# Fitting a helical minibinder to a tetratricopeptide repeat protein

A tryptophan, with its broad indole ring, is the most distinctive residue of this site on a tetratricopeptide repeat protein from Litoribacter. It lies toward one end of a helical surface that mixes hydrophobic and charged side chains, with loops nearby.

Target sequence: MAFEGEYRKIKAKSEFIRSANEAWSKDFEILQTWRKKGQESEKSQDYLAAIEFYKICIQHGKGSDFLTLANYVHDINRIIILYTKTRQISPLTQLLESLLLDYPKSLHVAEWQIRLKTISKDHPTQM

Starting minibinder, 93 residues: SSKKDEIKDKMISEIADEIAEVLPDIKVLMKRVKLSEKIIKMYEKLKKSLKEFKKRFKNKGKTEKSRAKTPKRFRKLMNMLLRLIDAIEEEMK

Co-folded model of the target and the binder:
Amino acid sequence: MAFEGEYRKIKAKSEFIRSANEAWSKDFEILQTWRKKGQESEKSQDYLAAIEFYKICIQHGKGSDFLTLANYVHDINRIIILYTKTRQISPLTQLLESLLLDYPKSLHVAEWQIRLKTISKDHPTQM
Amino acid sequence: SSKKDEIKDKMISEIADEIAEVLPDIKVLMKRVKLSEKIIKMYEKLKKSLKEFKKRFKNKGKTEKSRAKTPKRFRKLMNMLLRLIDAIEEEMK
Repeated sequence: MAFEGEYRKIKAKSEFIRSANEAWSKDFEILQTWRKKGQESEKSQDYLAAIEFYKICIQHGKGSDFLTLANYVHDINRIIILYTKTRQISPLTQLLESLLLDYPKSLHVAEWQIRLKTISKDHPTQM
Repeated sequence: SSKKDEIKDKMISEIADEIAEVLPDIKVLMKRVKLSEKIIKMYEKLKKSLKEFKKRFKNKGKTEKSRAKTPKRFRKLMNMLLRLIDAIEEEMK
């Protein structure tokens, strides 16, 4: 083919992008599998199990080369809600503090700071 | 950590740049092979989508809603390129 040079260059870049897209999709699919288990546990009112599954989502997202906070902030929010519902104040405080340390430029920082201040006022000895 | 998120954002930007770098090569191929109007329309749509993606990605955080959509928009952009390349391959058979 007279166009083989251009075609091979296009093909090489497409294979790189295809590999990245497939790796990203695989990581996101794994996260969704654990999220579904968390959601199923939550619907069954097994809140401790739900928290553990959502923690797996977060650990997977943090460990991924491709996933960002936007991909697993939903699971963080569910854990915050469930820690509040089950009155697990110490783990909730630790989670909020770690989020502020790990994601200081996140758009969610203001919300996390407000929640932490509210906990401080309501539960000063647990800080 | 926030440093790991910065590395991930840099990777997204680098892949978007790779897509941008291949567009001139696709344009040359489209003209030399005289590929169909379907391929030309897919190319123009991808070019427009890439321009919009880079603008939104550079401006980061104008809205919370816009930032949250970056992973989906990025995946859509990659899929548009791959579909275009697959369509070109089919026409060149």

The structures and binding outcomes described here are all computed predictions, not measurements. The binder lays its first and third helices against the target, with the third passing over the target's Trp24. Each round makes two swaps in the template, the best design so far, and they carry forward only if they improve on it.

## Along the target's N-terminal helix

Round 1 changes binder serine 1 to aspartate and isoleucine 26 to glutamine. The predicted effect is strongly negative, and the template stays. Ser1 only grazes the target's Asp102, whereas Ile26 rests against its Ile10. The variant has no reliable placement, so its contacts cannot be read, but a polar amide in that hydrophobic contact is a plausible cause.

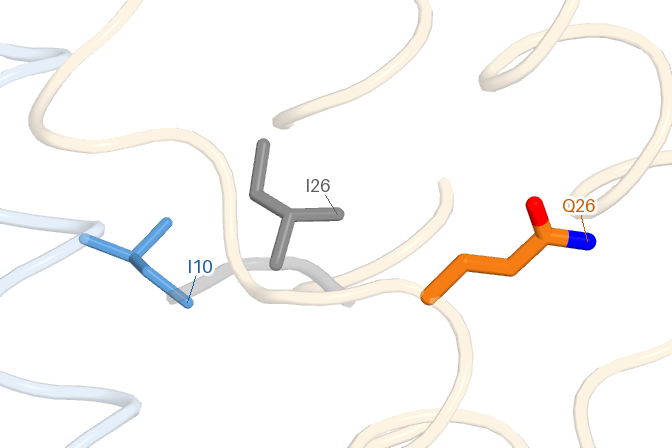
Binder isoleucine 26 to glutamine beside target Ile10, overlaid on the earlier pose, with the old side chain gray, the new one orange and the target blue. In every panel, a dashed line is a polar contact in that particular model; the description keeps to bonds found in a majority of the models.

Round 2 swaps glutamate 18 to threonine and asparagine 79 to leucine, with a neutral predicted effect. Binder Thr18 gives up a salt bridge to the target's Lys13 but lies against that lysine, Phe16 and Ile17. Binder Leu79 loses a hydrogen bond to target Asn21. New packing may offset the lost polar bonds, and neither swap is kept.

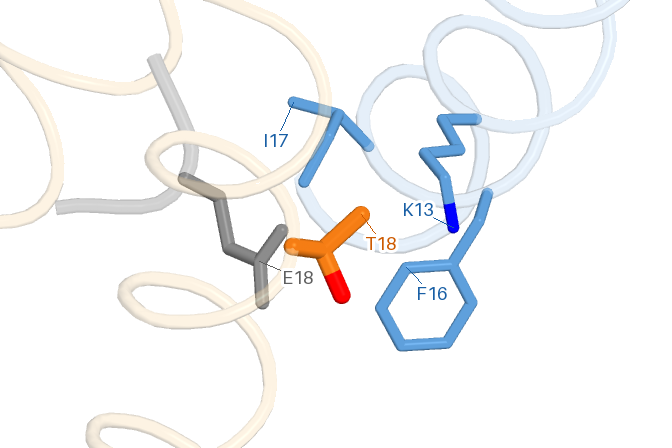
Binder glutamate 18 to threonine, with target Lys13, Phe16 and Ile17.

In round 3, isoleucine 19 to valine and arginine 32 to tyrosine make the modelled interaction much weaker, and both are dropped. In the template, Ile19 just reaches target Ile17, while Arg32 leans on target Phe3 and pairs with target Glu6. Tyrosine cannot make that salt bridge, and a smaller valine might loosen the binder's own packing. With no dependable model of the complex, either explanation remains possible.

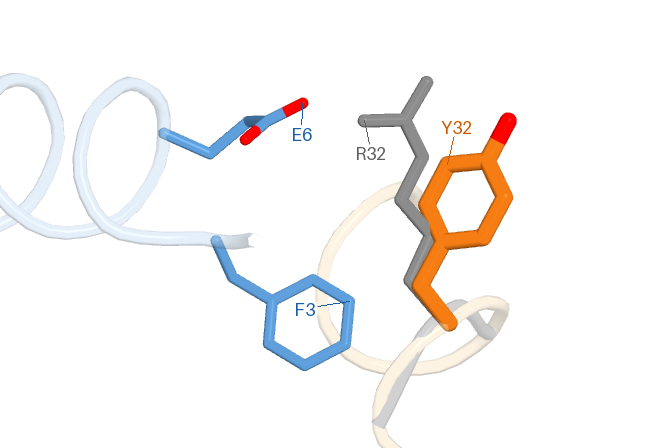
Binder arginine 32 to tyrosine, overlaid on the earlier pose, with target Phe3 and Glu6.

Round 4 changes aspartate 25 to leucine and isoleucine 85 to valine, and the modelled interaction gets stronger. The partners stay the same: binder position 25 meets target Lys9 and Ile10, and position 85 meets target Ile10 and Ser14. Leucine probably suits an isoleucine and the hydrocarbon stem of a lysine better than aspartate, which is costly to remove from water. The smaller valine may also contribute, and both enter the template.

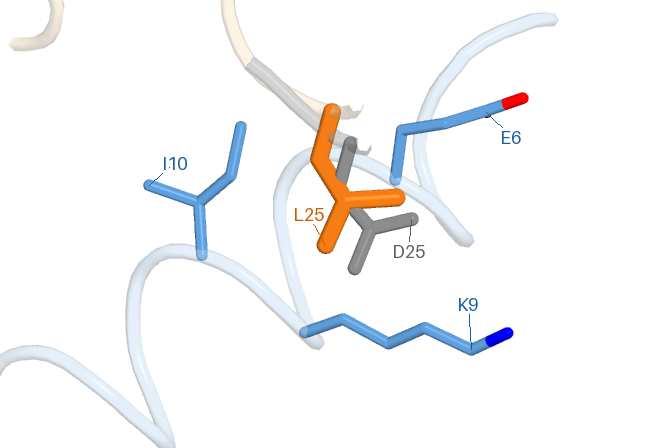
Binder aspartate 25 to leucine, with target Glu6, Lys9 and Ile10.

Round 5 tries leucine 25 to glutamate with arginine 75 to lysine. The predicted effect is negligible, so the template stands. Binder Glu25 keeps target Ile10 but leaves Lys9, and binder Lys75 retains hydrogen bonds to target Asn21 and Ser25 while losing the packing on Trp24 and Ser25. Position 25 thus tolerates a charge, perhaps because glutamate offers more hydrocarbon and reach than aspartate.

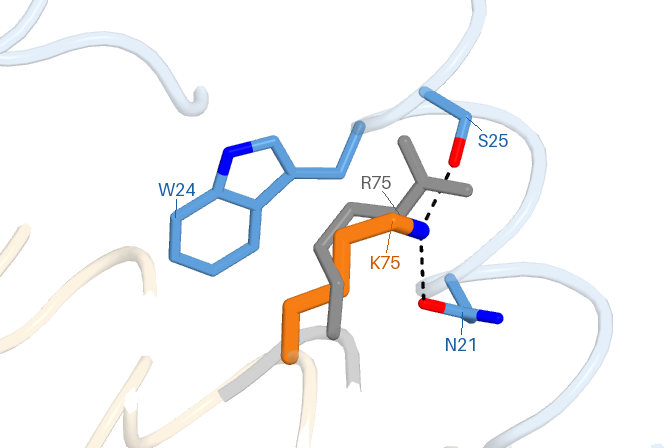
Binder arginine 75 to lysine, with target Asn21, Trp24 and Ser25.

## The aromatic residues at either end

Round 6 swaps methionine 11 to leucine and valine 33 to phenylalanine, leaving the modelled interaction about as strong as before. Binder Leu11 still touches target Phe66, and binder Phe33 still touches target Phe3. These hydrophobic exchanges find no new partners, and neither is retained.

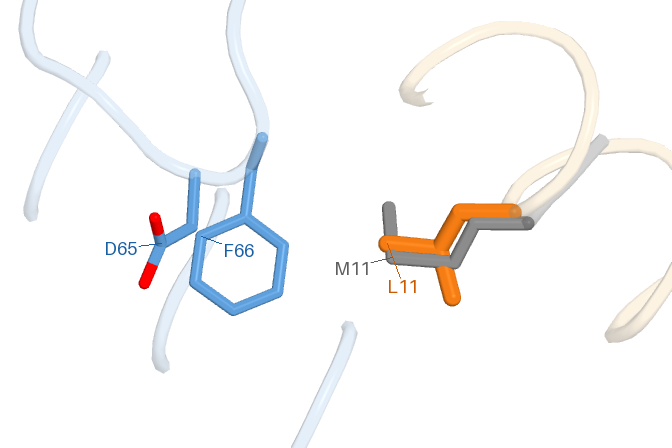
Binder methionine 11 to leucine, with target Asp65 and Phe66.

For round 7, the swaps are proline 71 to glycine and glutamate 89 to lysine. The predicted effect is positive, and both carry forward. The local contacts do not explain it well: binder Gly71 loses most of proline's contact with target Trp24 and Asn71, and binder Lys89 trades a salt bridge with target Lys11 for packing on Tyr7, near the like charge of Arg18. Elsewhere, binder Glu64 gains contacts with target Leu69 and Ser106, so removing proline may let the third helix settle differently.

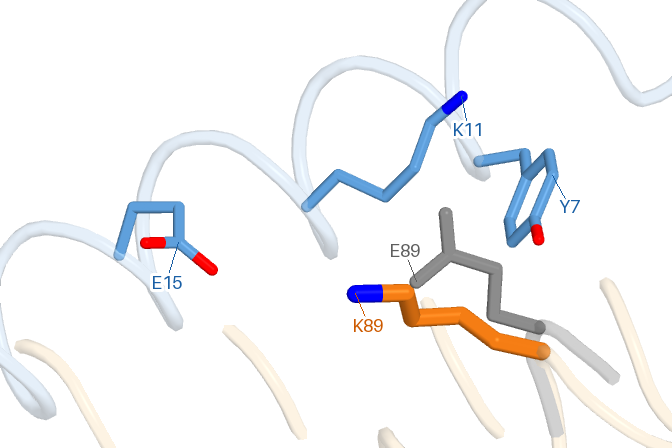
Binder glutamate 89 to lysine, with target Tyr7, Lys11 and Glu15.

Round 8 changes lysine 8 to phenylalanine and returns lysine 89 to glutamate. The modelled interaction strengthens, making this the template. Binder Lys8 hydrogen-bonds to the target backbone at Ser64 and Leu67, whereas Phe8 nestles against target Trp24, Phe66 and Thr68. Binder Met11 now reaches the tryptophan too, and Glu89 recovers its salt bridge to target Lys11. Both the aromatic cluster and the restored charge pair are plausible sources of the gain.

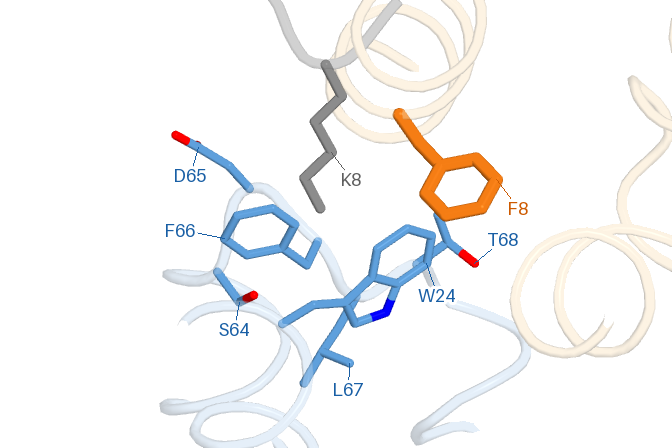
Binder lysine 8 to phenylalanine, with target Trp24 and the loop from Ser64 to Thr68.

## The middle and edges of the helical face

Round 9 combines methionine 11 to leucine with glutamate 18 to alanine, for little predicted effect. Binder Leu11 keeps target Phe66 but falls short of Trp24. Binder Ala18 loses the salt bridge to target Lys13 and sits against Phe16 and Ile17. As in round 2, that bridge appears dispensable, and the template is unchanged.

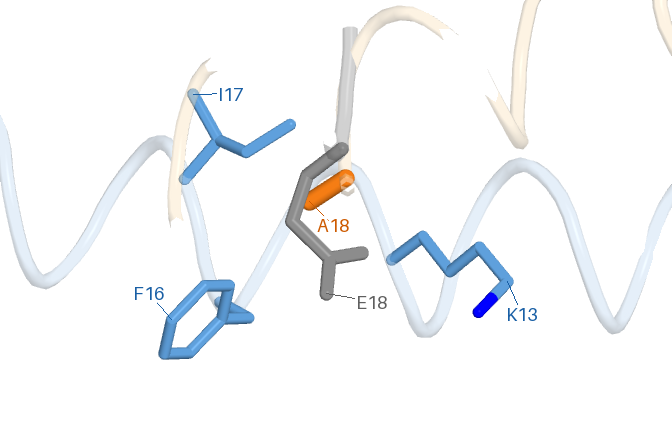
Binder glutamate 18 to alanine, with target Lys13, Phe16 and Ile17.

Glutamate 18 to alanine returns in round 10, alongside methionine 92 to leucine. The modelled interaction holds steady, and neither swap is adopted. Binder Ala18 makes the same trade as before, while Leu92 keeps target Tyr7 and loses Phe3, possibly because leucine has less reach than methionine.

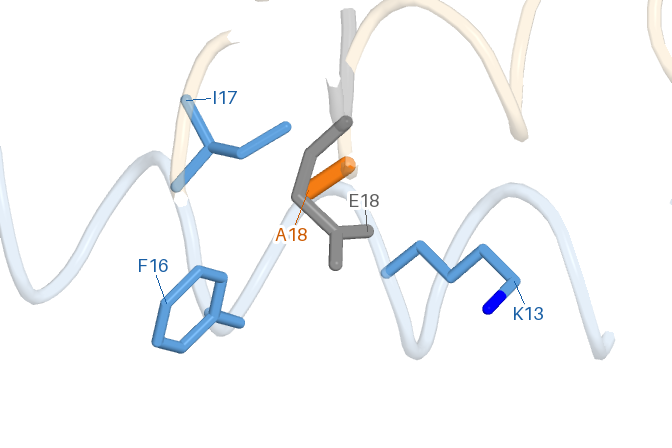
Target Lys13, Phe16 and Ile17 around the binder swap of glutamate 18 to alanine.

Round 11 changes arginine 32 to glutamine and glutamate 89 to asparagine. The predicted effect is neutral. Binder Gln32 stays against target Phe3 and adds a hydrogen bond to its backbone, while Asn89 replaces the salt bridge to target Lys11 with a hydrogen bond to Tyr7. Uncharged amides seem to serve about as well as charges here, and the template stays.

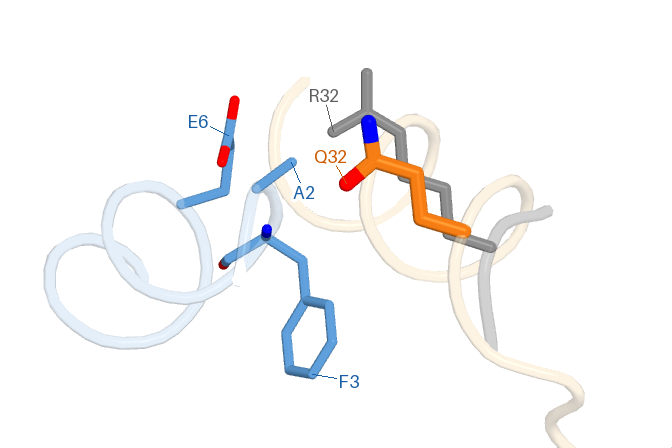
Binder arginine 32 to glutamine, with target Ala2, Phe3 and Glu6.

## The Leu107 loop and the helical contacts

In round 12, glutamate 64 to tryptophan and valine 85 to serine make no appreciable difference to the modelled interaction. Binder Trp64 lies on target Ala70 and Leu107 but forfeits glutamate's hydrogen bonds to Ser106, His108 and the Leu107 backbone. Binder Ser85 makes the opposite trade, exchanging packing on target Ile10 and Ser14 for a hydrogen bond to Ser14. Gains and losses may cancel, and the pair is set aside.

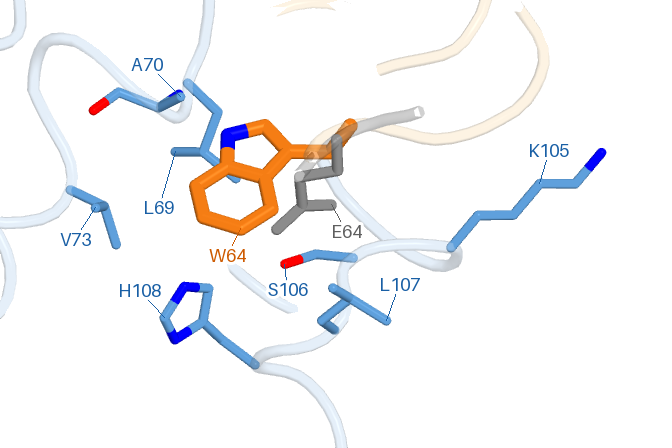
Binder glutamate 64 to tryptophan, with target Ala70, Ser106, Leu107 and His108 among the residues shown.

Round 13 swaps valine 28 to alanine and leucine 29 to methionine, with essentially no predicted effect. Binder Ala28 nearly loses touch with target Glu6, and position 29 shifts from target Phe3 to Tyr7 and Ile10. This patch seems to accept more than one hydrophobic arrangement. The template keeps valine and leucine.

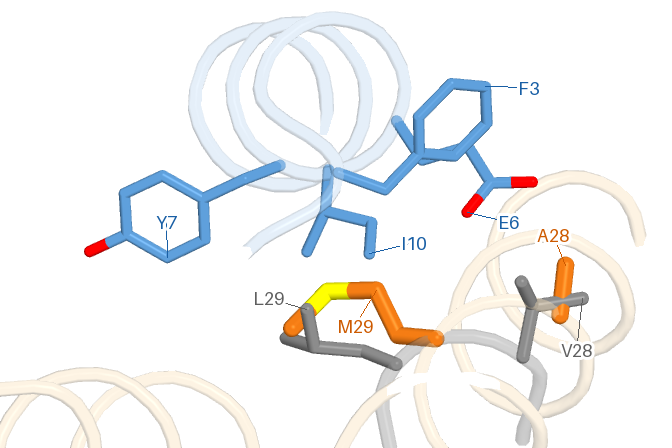
Binder valine 28 to alanine and leucine 29 to methionine, with target Phe3, Glu6, Tyr7 and Ile10.

With threonine 63 to asparagine and alanine 68 to leucine in round 14, the modelled interaction gets stronger. Binder Thr63, in a loop, has no lasting partner, but Asn63 reaches target Leu107. Binder Ala68 only brushes target Ala70 and Asn71, whereas the longer Leu68 settles on Ala70. The binder's Lys62 also picks up target Lys105. The benefit probably comes from enlarging this edge of the interface, and both swaps join the template.

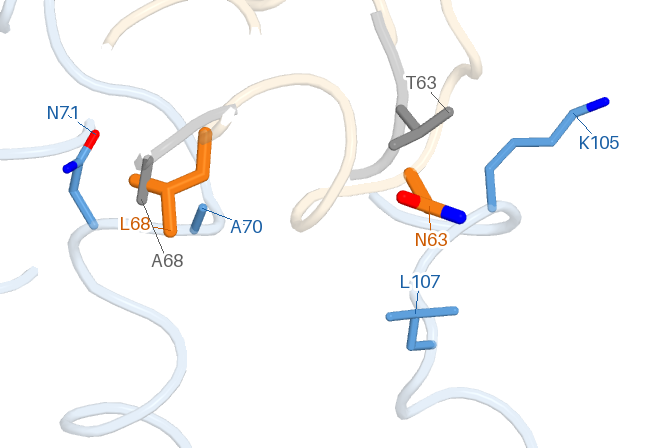
Binder threonine 63 to asparagine and alanine 68 to leucine, with target Ala70, Asn71, Lys105 and Leu107.

Round 15 changes isoleucine 12 to methionine and asparagine 79 to lysine. The predicted effect is large and negative, and both are discarded. Binder Met12 loses isoleucine's contact with target Trp24, and Lys79 loses the hydrogen bond to target Asn21. Round 2 gives up that same bond without an overall penalty, so its loss alone is an unlikely cause. Disturbed packing at the tryptophan or the added positive charge is more plausible, though this round cannot separate them.

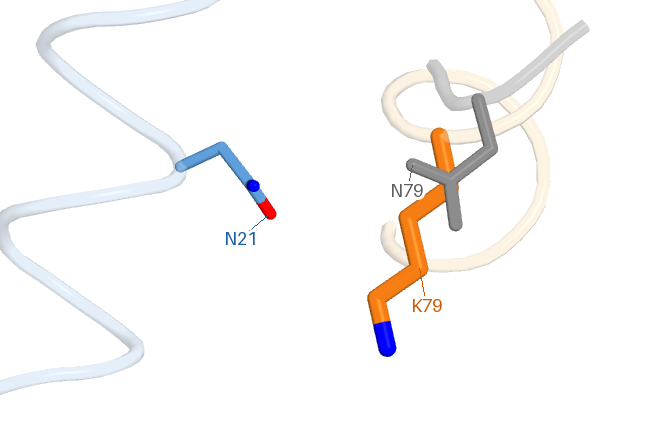
Binder asparagine 79 to lysine, with target Asn21.

## The rim and the binder's outer surface

Round 16 pairs methionine 11 to leucine with methionine 92 to leucine, and the modelled interaction hardly changes. Binder Leu11 exchanges target Trp24 for Asp65 while holding Phe66, and binder Leu92 holds target Tyr7 without Phe3. Each keeps an aromatic partner, which may be enough. The methionines remain in the template.

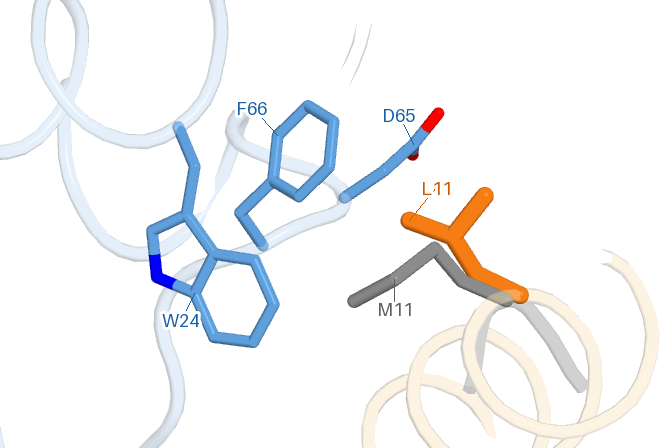
Binder methionine 11 to leucine, with target Trp24, Asp65 and Phe66.

Round 17 swaps glutamate 14 to lysine and serine 49 to leucine. The predicted effect is neutral, and neither is kept. Binder Lys14 gains a contact with target Phe16, apparently of little value, while position 49 on the second helix has no consistent target partner before or after.

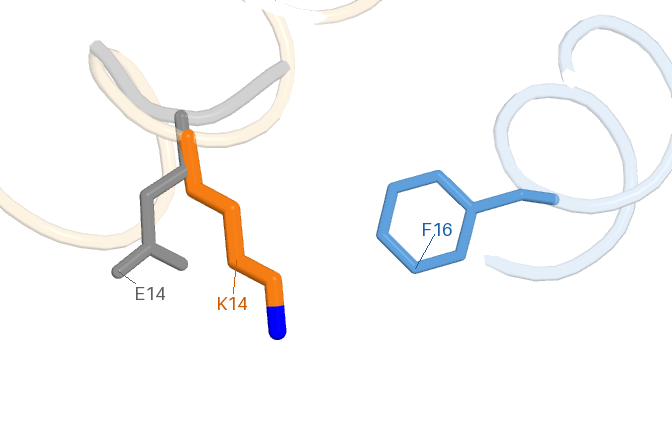
Binder glutamate 14 to lysine, with target Phe16.

In round 18, glutamate 21 to aspartate and methionine 92 to leucine leave the modelled interaction level with the template, which stays. The shorter binder Asp21 still forms the salt bridge to target Lys13, which probably explains its tolerance. Binder Leu92 again keeps target Tyr7 and releases Phe3.

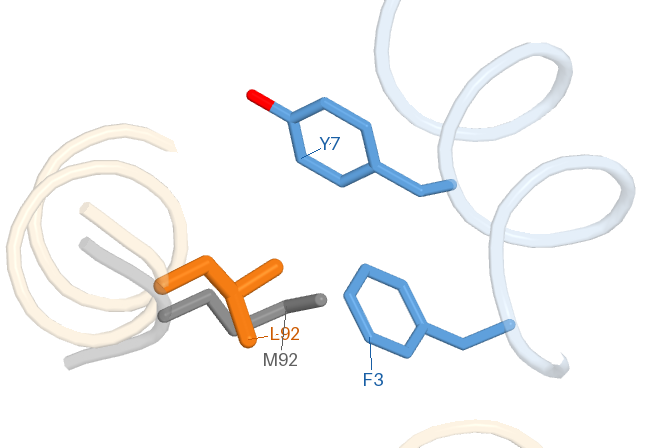
Binder methionine 92 to leucine, with target Phe3 and Tyr7.

Round 19 changes glutamate 44 to lysine and methionine 92 to leucine, with a negligible predicted effect. Binder position 44, on the second helix, does not steadily engage the target with either charge. Leu92 this time touches both target Phe3 and Tyr7, suggesting that its reach to Phe3 matters little. Neither swap carries forward.

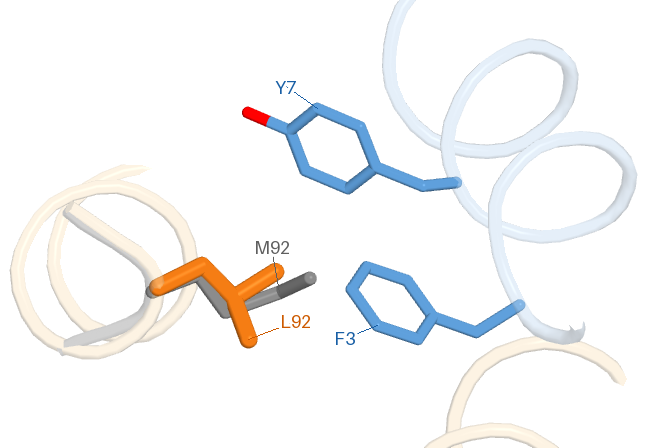
Target Phe3 and Tyr7 beside the binder swap of methionine 92 to leucine.

## The whole interface

The best design is the template from round 14: SSKKDEIFDKMISEIADEIAEVLPLIKVLMKRVKLSEKIIKMYEKLKKSLKEFKKRFKNKGKNEKSRLKTGKRFRKLMNMLLRLVDAIEEEMK

It carries lysine 8 to phenylalanine, aspartate 25 to leucine, threonine 63 to asparagine, alanine 68 to leucine, proline 71 to glycine and isoleucine 85 to valine. Its modelled interaction is far stronger than that of the starting design, and its interface is predicted with confidence.

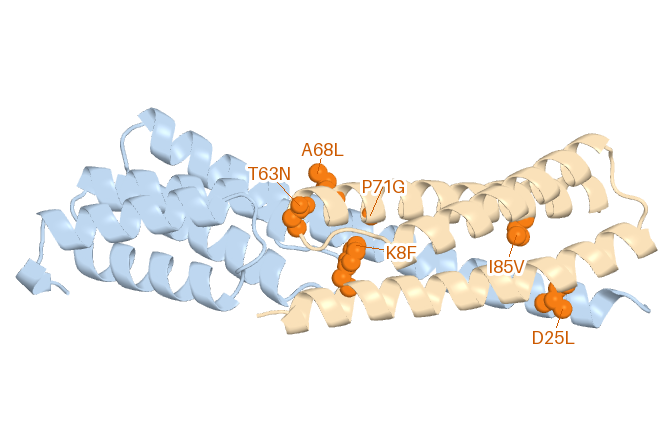
The final complex, with the target pale blue, the binder pale orange and the side chains that differ from the start as orange spheres.

The predictions favor hydrophobic cover over two target patches. Around Trp24 and Phe66, the binder supplies an aromatic ring at position 8, isoleucine at 12 and methionine or leucine at 11. Around the target's Ile10 and Phe3, it supplies nonpolar side chains at 22, 26, 29 and 33, with leucine preferred to aspartate at 25. Binder Asn63 and Leu68 together extend the interface to target Leu107 and Ala70, and the favored designs have glycine in place of proline at 71.

Along the third helix, binder Met78, Leu81 and Leu82 cover target Ile17, and binder Asp86 pairs with target Arg18, although no swap tests these positions. The polar contacts at binder positions 18, 64 and 89 appear more negotiable, and the second-helix swaps offer no predicted gain.

The changes to avoid are a polar residue at binder position 26, tyrosine at 32, and methionine at 12 together with lysine at 79. Each warning comes from a paired swap, so the predictions count against those combinations more firmly than against any single residue.